The target is a DUF503 domain-containing protein from Eubacteriales: MVVGILTLELLLAGAESLKDKRKVLKSLLERLKHRFNISVAEVGRQDNWKYSTVGISAVSGDMSYMQNILDSVVRFVENHNGVEVISVEKELL

The starting binder is a nanobody, numbered sequentially along its chain: QVQLVESGGGLVQAEGSLRLSCLVSGDVSSKSNMGWYRQAPGKQREFVARILNLGYTKYADSVRGRFTISKDNSKKTLYLQMGSLQPEDTAVYYCRLRTFEEYWGQGTQVTVSS

Predicted complex (target, then binder):
Amino acid sequence: MVVGILTLELLLAGAESLKDKRKVLKSLLERLKHRFNISVAEVGRQDNWKYSTVGISAVSGDMSYMQNILDSVVRFVENHNGVEVISVEKELL
Amino acid sequence: QVQLVESGGGLVQAEGSLRLSCLVSGDVSSKSNMGWYRQAPGKQREFVARILNLGYTKYADSVRGRFTISKDNSKKTLYLQMGSLQPEDTAVYYCRLRTFEEYWGQGTQVTVSS
Repeated sequence: MVVGILTLELLLAGAESLKDKRKVLKSLLERLKHRFNISVAEVGRQDNWKYSTVGISAVSGDMSYMQNILDSVVRFVENHNGVEVISVEKELL
Repeated sequence: QVQLVESGGGLVQAEGSLRLSCLVSGDVSSKSNMGWYRQAPGKQREFVARILNLGYTKYADSVRGRFTISKDNSKKTLYLQMGSLQPEDTAVYYCRLRTFEEYWGQGTQVTVSS
């Protein structure tokens, strides 16, 4: 059993309020849930309108499949309008 | 203080190659992304390529398959290998480092002759 964890630091460059950020982030999180079999939530910087920390987890019996899913998630977030990924942390348990 | 210094620009014939370098000096957070942007005369600065701290890359559609971004952490240097160059690639190329702050280099001129 492999557990994958991603922690993403995000910039919401176009946001001018918490309302703007939450709208963009809600769209991102809903699309992630629809595209991938993962758990995802904002886990930090909830009251910051410029930045967000997003946590992602998944479970699989296959290490190669896990790494492919996590890589696909990162690329998906990188291509979402309204966000820029500052950094990625990845952990496999 | 962070400073970025680009080098490797110049004049090259169409279909030629160049390698740009960006030397990073100063105290830099490991939680960062780095990239290349370019600005042609009379145009807005545009995204070229970006690389994250774990090596994930993104490219503008216009350069995909022709350009390769990479970095050498031991040398604190970001690279852009440019192949199959065309006159449309003529621009000033800028190195960018993004942490919770944004840093730019001064740029290096790339000119592609037909």

All the structures here, and every gain, loss or tie in binding, are computed rather than measured.

What is the predicted effect of N33E/L52I on binding? Negative, so the starting design remains the parent, the best design so far. The binder's Asn33, in CDR1, hydrogen-bonds to the target's Glu84 and the backbone of Val85. Glutamate loses both bonds and brings negative charge near the target's Glu78 and Glu84, probably causing repulsion. In CDR2, Ile52 keeps leucine's contact with the target's Val85 but trades Glu78 for Val88.

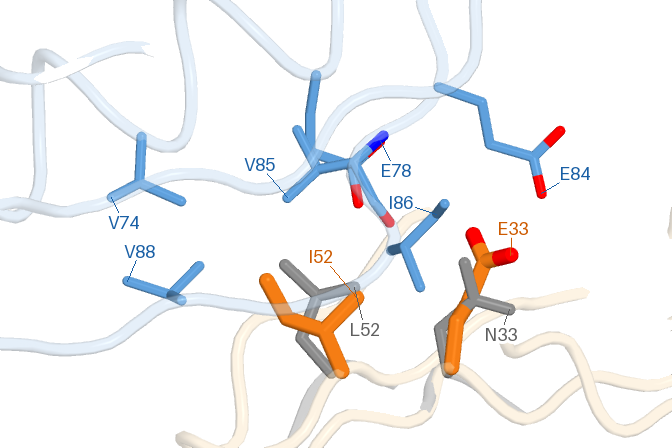
N33E/L52I near the target's Glu78, Glu84, Val85 and Val88, with old side chains gray, new ones orange and target residues blue. In every panel, a dashed line is a polar contact in that particular model; the description keeps to bonds found in a majority of the models.

Assume S32Y/R98Q is introduced. Is binding predicted to drop? No, it is predicted to rise, and this mutant becomes the parent. Tyr32 rests against the target's Ile86, which serine only grazed. In CDR3, Gln98 keeps arginine's contact with the target's Leu11 but loses its hydrogen bond to Tyr51. The added nonpolar contact may help, though neither substitution is tested alone.

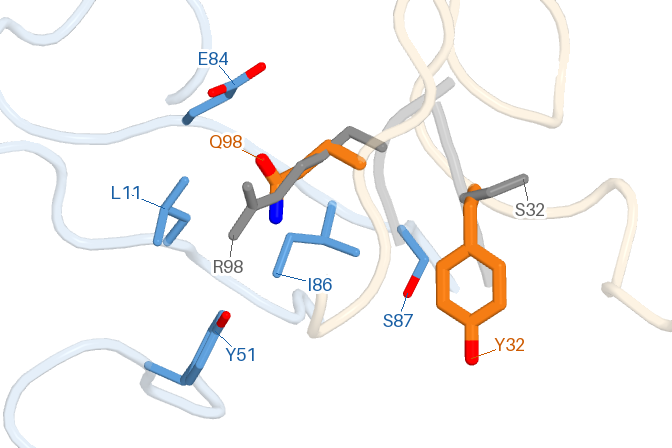
S32Y/R98Q with the target's Leu11, Tyr51 and Ile86.

Does L52P/R96Y make a better binder in the model? No, a far worse one, with no reliable placement on the target. The parent's Leu52 lies against the target's Glu78 and Val85, and its Arg96, in CDR3, forms a salt bridge with Glu84. Tyrosine cannot supply that charge, and proline may distort CDR2.

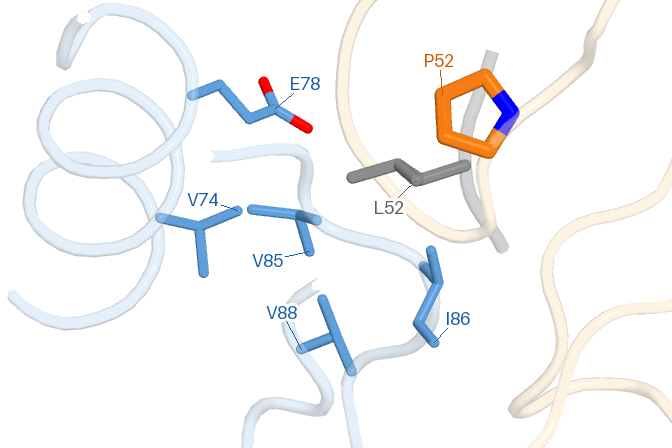
L52P beside the target's Glu78 and Val85.

Is the Y32I/R50T mutant expected to bind more poorly than the parent? Yes, much more poorly. The binder's Arg50, in CDR2, also forms a salt bridge with the target's Glu84, which short, neutral threonine loses. Ile32 makes only glancing contact with the target's Ile86. The lost charge pair is a plausible cause.

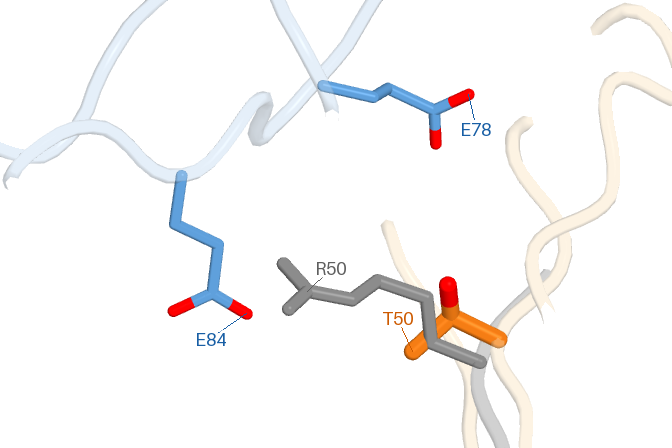
R50T with the target's Glu78 and Glu84.

Briefly, what does R50I/L54I do to predicted binding? It impairs it. Ile50 contacts the target's Glu78 but gives up the Glu84 salt bridge. In CDR2, Ile54 meets the target's Val74 and Val88 instead of Lys90, while the binder's Tyr56 loses its hydrogen bond to Asp71. The new nonpolar contacts apparently cannot repay the polar ones lost.

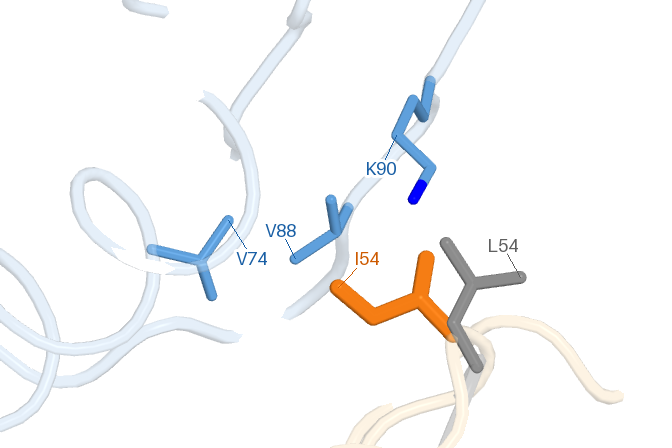
L54I among the target's Val74, Val88 and Lys90.

How does N33D/L52I rate in the prediction: helpful, harmful or neutral? Very harmful. Aspartate is nearly asparagine's shape and keeps the main-chain hydrogen bond to the target's Ile86, but it lacks the amide hydrogens to donate to Glu84 and Val85. It also sets like charge beside Glu84. Ile52 again shifts from the target's Glu78 to Val88, and may share the blame.

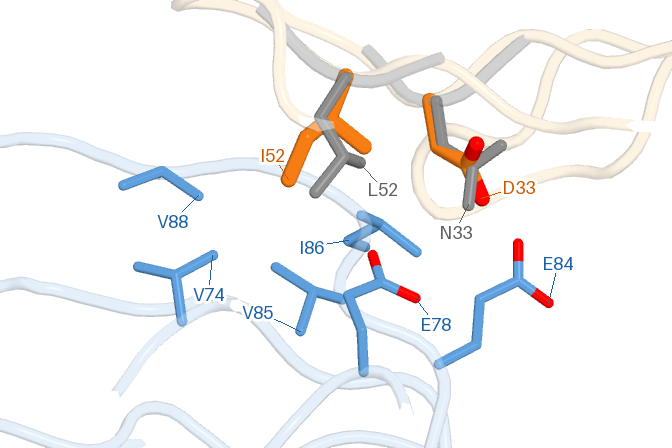
N33D/L52I near the target's Glu84, Val85 and Ile86.

What is the computed effect of L54F/F100Y? Neutral, so the parent stays. Phe54 adds the target's Val88 to leucine's contact with Lys90. In CDR3, Tyr100 keeps phenylalanine's place against the target's Arg45, Tyr51 and Ile86, and its hydroxyl hydrogen-bonds to Glu9. These additions bring no clear gain.

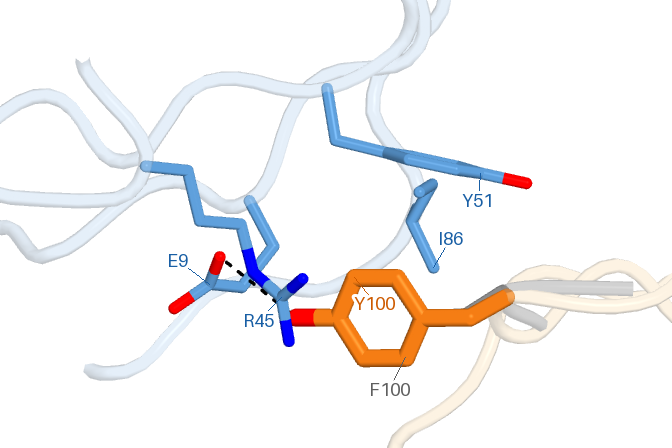
F100Y with the target's Glu9, Arg45, Tyr51 and Ile86.

Suppose the binder carries L52V/R96E. Is binding predicted to fall? Yes, steeply, and the model finds no convincing complex. Replacing Arg96 with glutamate would turn attraction to the target's Glu84 into repulsion. Valine also has less reach than Leu52 toward the target's Glu78 and Val85.

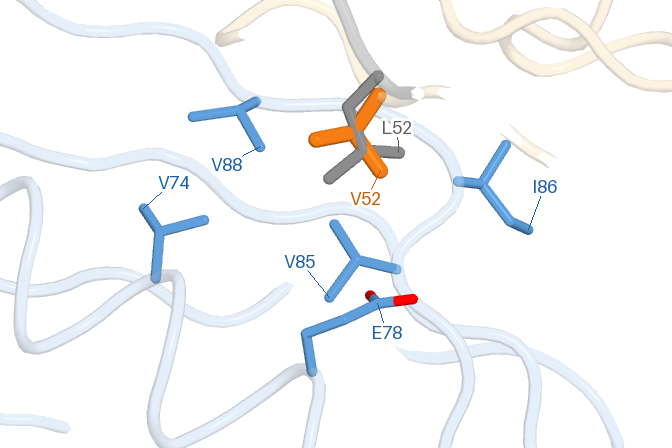
L52V beside the target's Glu78 and Val85.

Does Y32R/N33E improve the binder's predicted affinity? No, it lowers it sharply and leaves the binding arrangement uncertain. The ring that lay against the target's Ile86 is gone, and an acid again replaces the binder's hydrogen-bond donor beside Glu84. Every mutant with an acid at position 33 has fared worse, which fits charge repulsion.

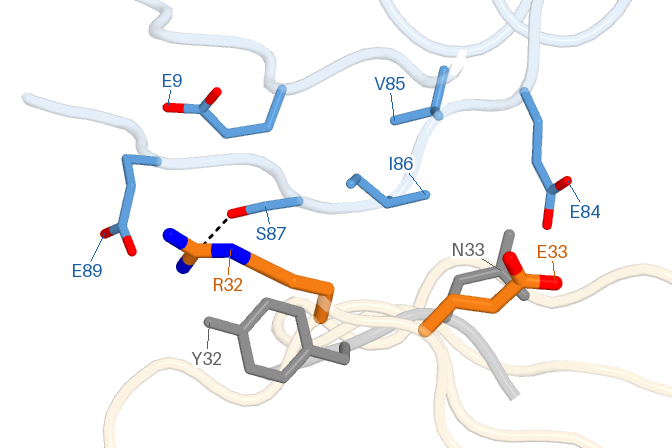
Y32R/N33E near the target's Glu84, Val85 and Ile86.

Is Y32S/M34L a poorer binder than the parent in the model? No, a better one, and it becomes the new parent, retaining R98Q. The restored Ser32 only brushes the target, and neither methionine nor leucine at position 34 makes lasting contact. Elsewhere, the binder's Lys31 gains a salt bridge with the target's Glu9, Asn53 regains contact with Ser87, and Leu54 with Val88. The benefit may come indirectly, through how the loops settle.

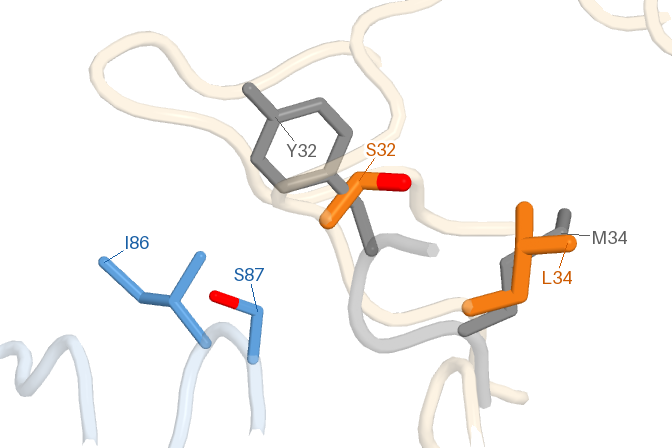
Y32S/M34L with the target's Ile86 and Ser87.

In short, how does T57K/F100P affect modelled binding? It impairs it severely. Pro100 keeps the main-chain hydrogen bond to the target's Tyr51 but loses the aromatic ring's contacts with Glu9, Arg45, Tyr51 and Ile86, the likeliest cost. Position 57 in CDR2 stays marginal with either side chain, and the binder's Lys31 switches partners from Glu9 to Glu89.

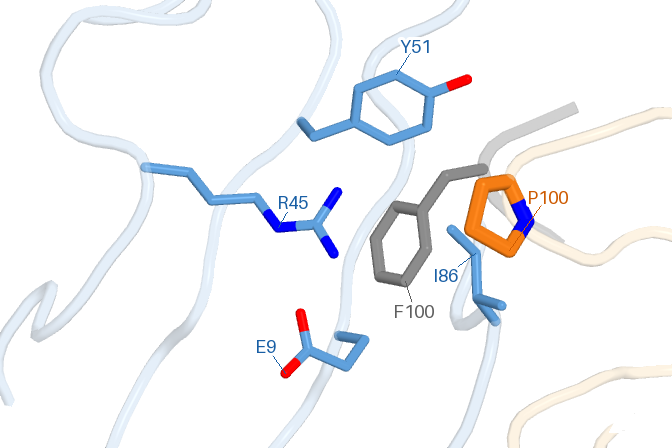
F100P among the target's Glu9, Arg45, Tyr51 and Ile86.

Is L54F/F100Y predicted to help, hurt or do neither on this parent? It hurts. Tyr100 again hydrogen-bonds to the target's Glu9 and Phe54 touches Val88 and Lys90, but the binder's Asn53 loses contact with Ser87. The contacts do not fully explain the decline, which suggests that a pair tolerated in one background can be costly in another.

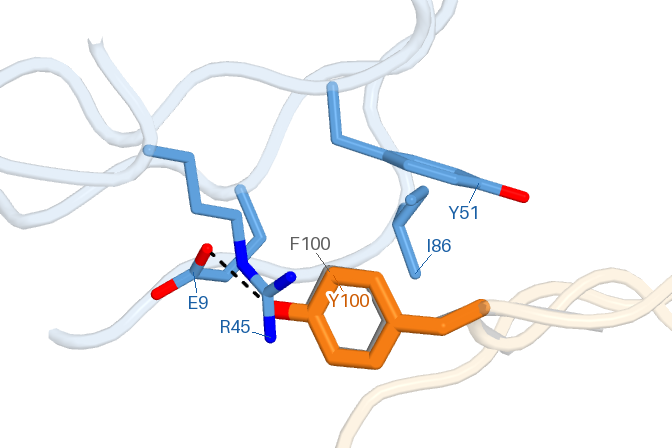
F100Y beside the target's Glu9, Arg45, Tyr51 and Ile86.

What is the predicted effect of F100D/E101V? Negative. Asp100 forms a salt bridge with the target's Arg45 and keeps the main-chain bond to Tyr51, but gives up the ring's broad contact. Position 101 only skims the target's Tyr51, before and after. One charge pair seems a poor substitute for an aromatic surface here.

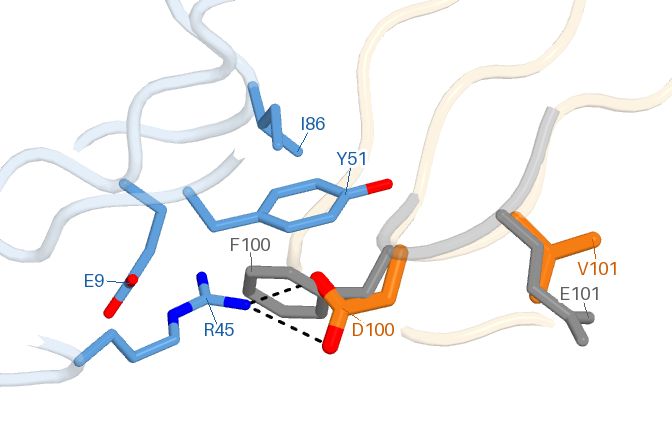
F100D/E101V with the target's Arg45, Tyr51 and Ile86.

Assume L52R/N53M is made. Is binding expected to weaken? Yes, greatly, with no dependable docked structure. In the parent, Asn53 touches the target's Ser87 and hydrogen-bonds to the backbone of Val88, a bond that methionine's side chain is ill suited to make. Arg52 would put a long, charged group where leucine meets the target's nonpolar Val85.

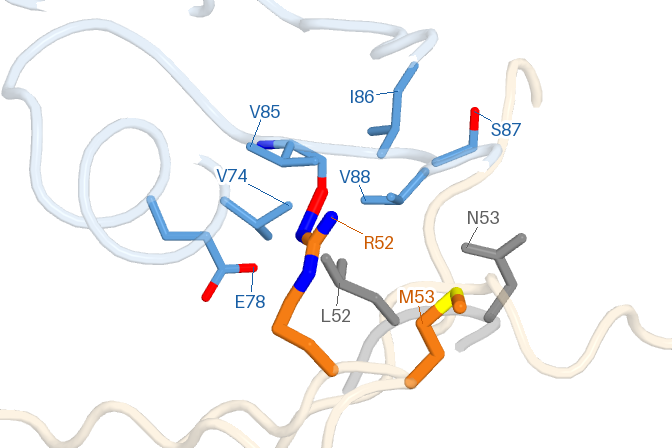
L52R/N53M near the target's Glu78, Val85, Ser87 and Val88.

Does R50Y/F100T yield a better predicted binder? No, a much worse one. Tyr50 loses the salt bridge to the target's Glu84, and Thr100 retains only the main-chain bond to Tyr51. The binder's Lys31, Leu52 and Asn53 also lose contacts, suggesting that the interface loosens beyond the substituted positions.

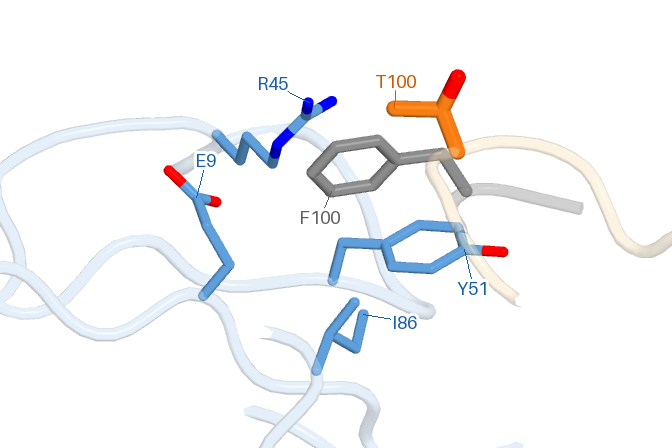
F100T with the target's Glu9, Arg45, Tyr51 and Ile86.

Is L52S/Y56N computed to be a poorer binder than the parent? Yes, far poorer, and its position on the target is unresolved. The parent's Tyr56, in CDR2, lies against Asp71 and Val74 of a target helix and hydrogen-bonds to Asp71. Shrinking both it and Leu52 to small polar residues probably removes much of this loop's grip.

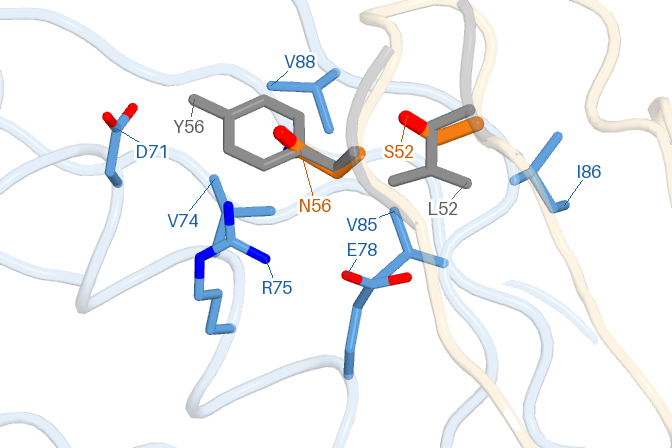
L52S/Y56N laid onto the parent's pose, by the target's Asp71, Val74, Glu78 and Val85.

Briefly, what does R50S/L52F mean for predicted binding? A large loss. Phe52 reaches further than leucine, adding the target's Val74 and Val88. However, Ser50 loses the salt bridge to the target's Glu84, and the binder's Asn33 loses its hydrogen bond to that same residue. Extra nonpolar contact again appears unable to make up for Arg50.

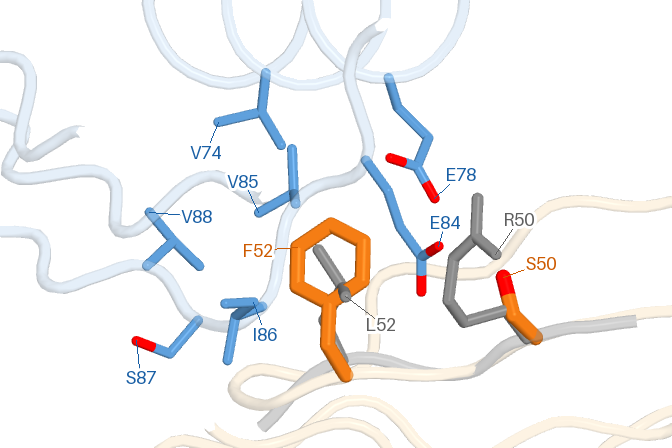
R50S/L52F among the target's Val74, Glu78, Glu84 and Val88.

How does the model rate S29P/T99S: helpful, harmful or neutral? Helpful, and the mutant is carried forward. Position 29 in CDR1 has no persistent target contact with either residue, and Ser99 in CDR3, like threonine, only grazes the target's Tyr51 and Ile86. The contacts do not explain the gain, though proline might stiffen CDR1 in a useful shape.

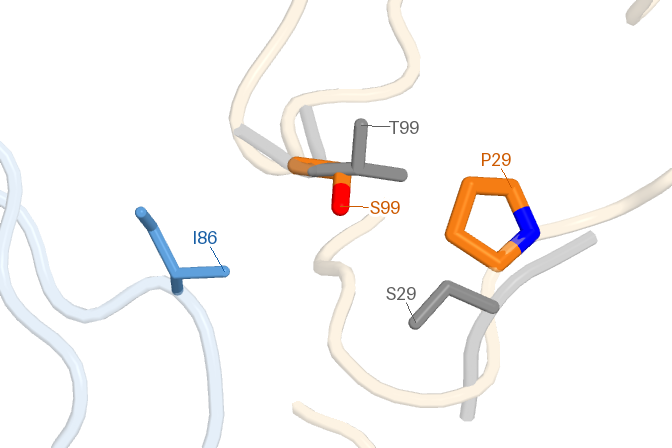
S29P/T99S with the target's Ile86.

The best design overall carries S29P/M34L/R98Q/T99S and is predicted to bind far better than the start, with a confidently modelled interface: QVQLVESGGGLVQAEGSLRLSCLVSGDVPSKSNLGWYRQAPGKQREFVARILNLGYTKYADSVRGRFTISKDNSKKTLYLQMGSLQPEDTAVYYCRLQSFEEYWGQGTQVTVSS

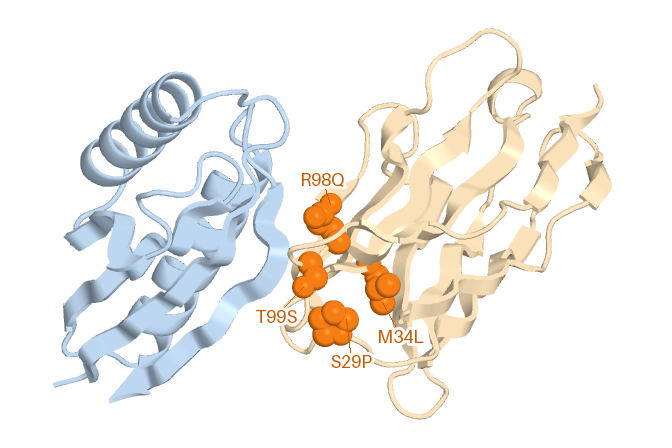
The whole final complex, with the target pale blue, the binder pale orange and side chains that differ from the start as orange spheres.

What, then, does this target want from a binder? The predictions favor positive charge and hydrogen-bond donors around its Glu84, supplied by the binder's Arg50, Arg96 and Asn33. Asn33 and Asn53 also bond to the backbone of the target strand from Val85 to Val88, while Lys31 pairs with Glu9.

They also favor leucine at binder position 52 against the target's Glu78 and Val85, leucine at 54 against Val88, tyrosine at 56 against Asp71 and Val74, and an aromatic ring at 100, preferably phenylalanine, against Arg45, Tyr51 and Ile86.

They disfavor acids near the target's Glu84, loss of either arginine, and small side chains at binder positions 56 and 100. Because the substitutions come in pairs, these individual roles are inferences. The predicted gains all come from keeping this core intact and changing residues around its edge.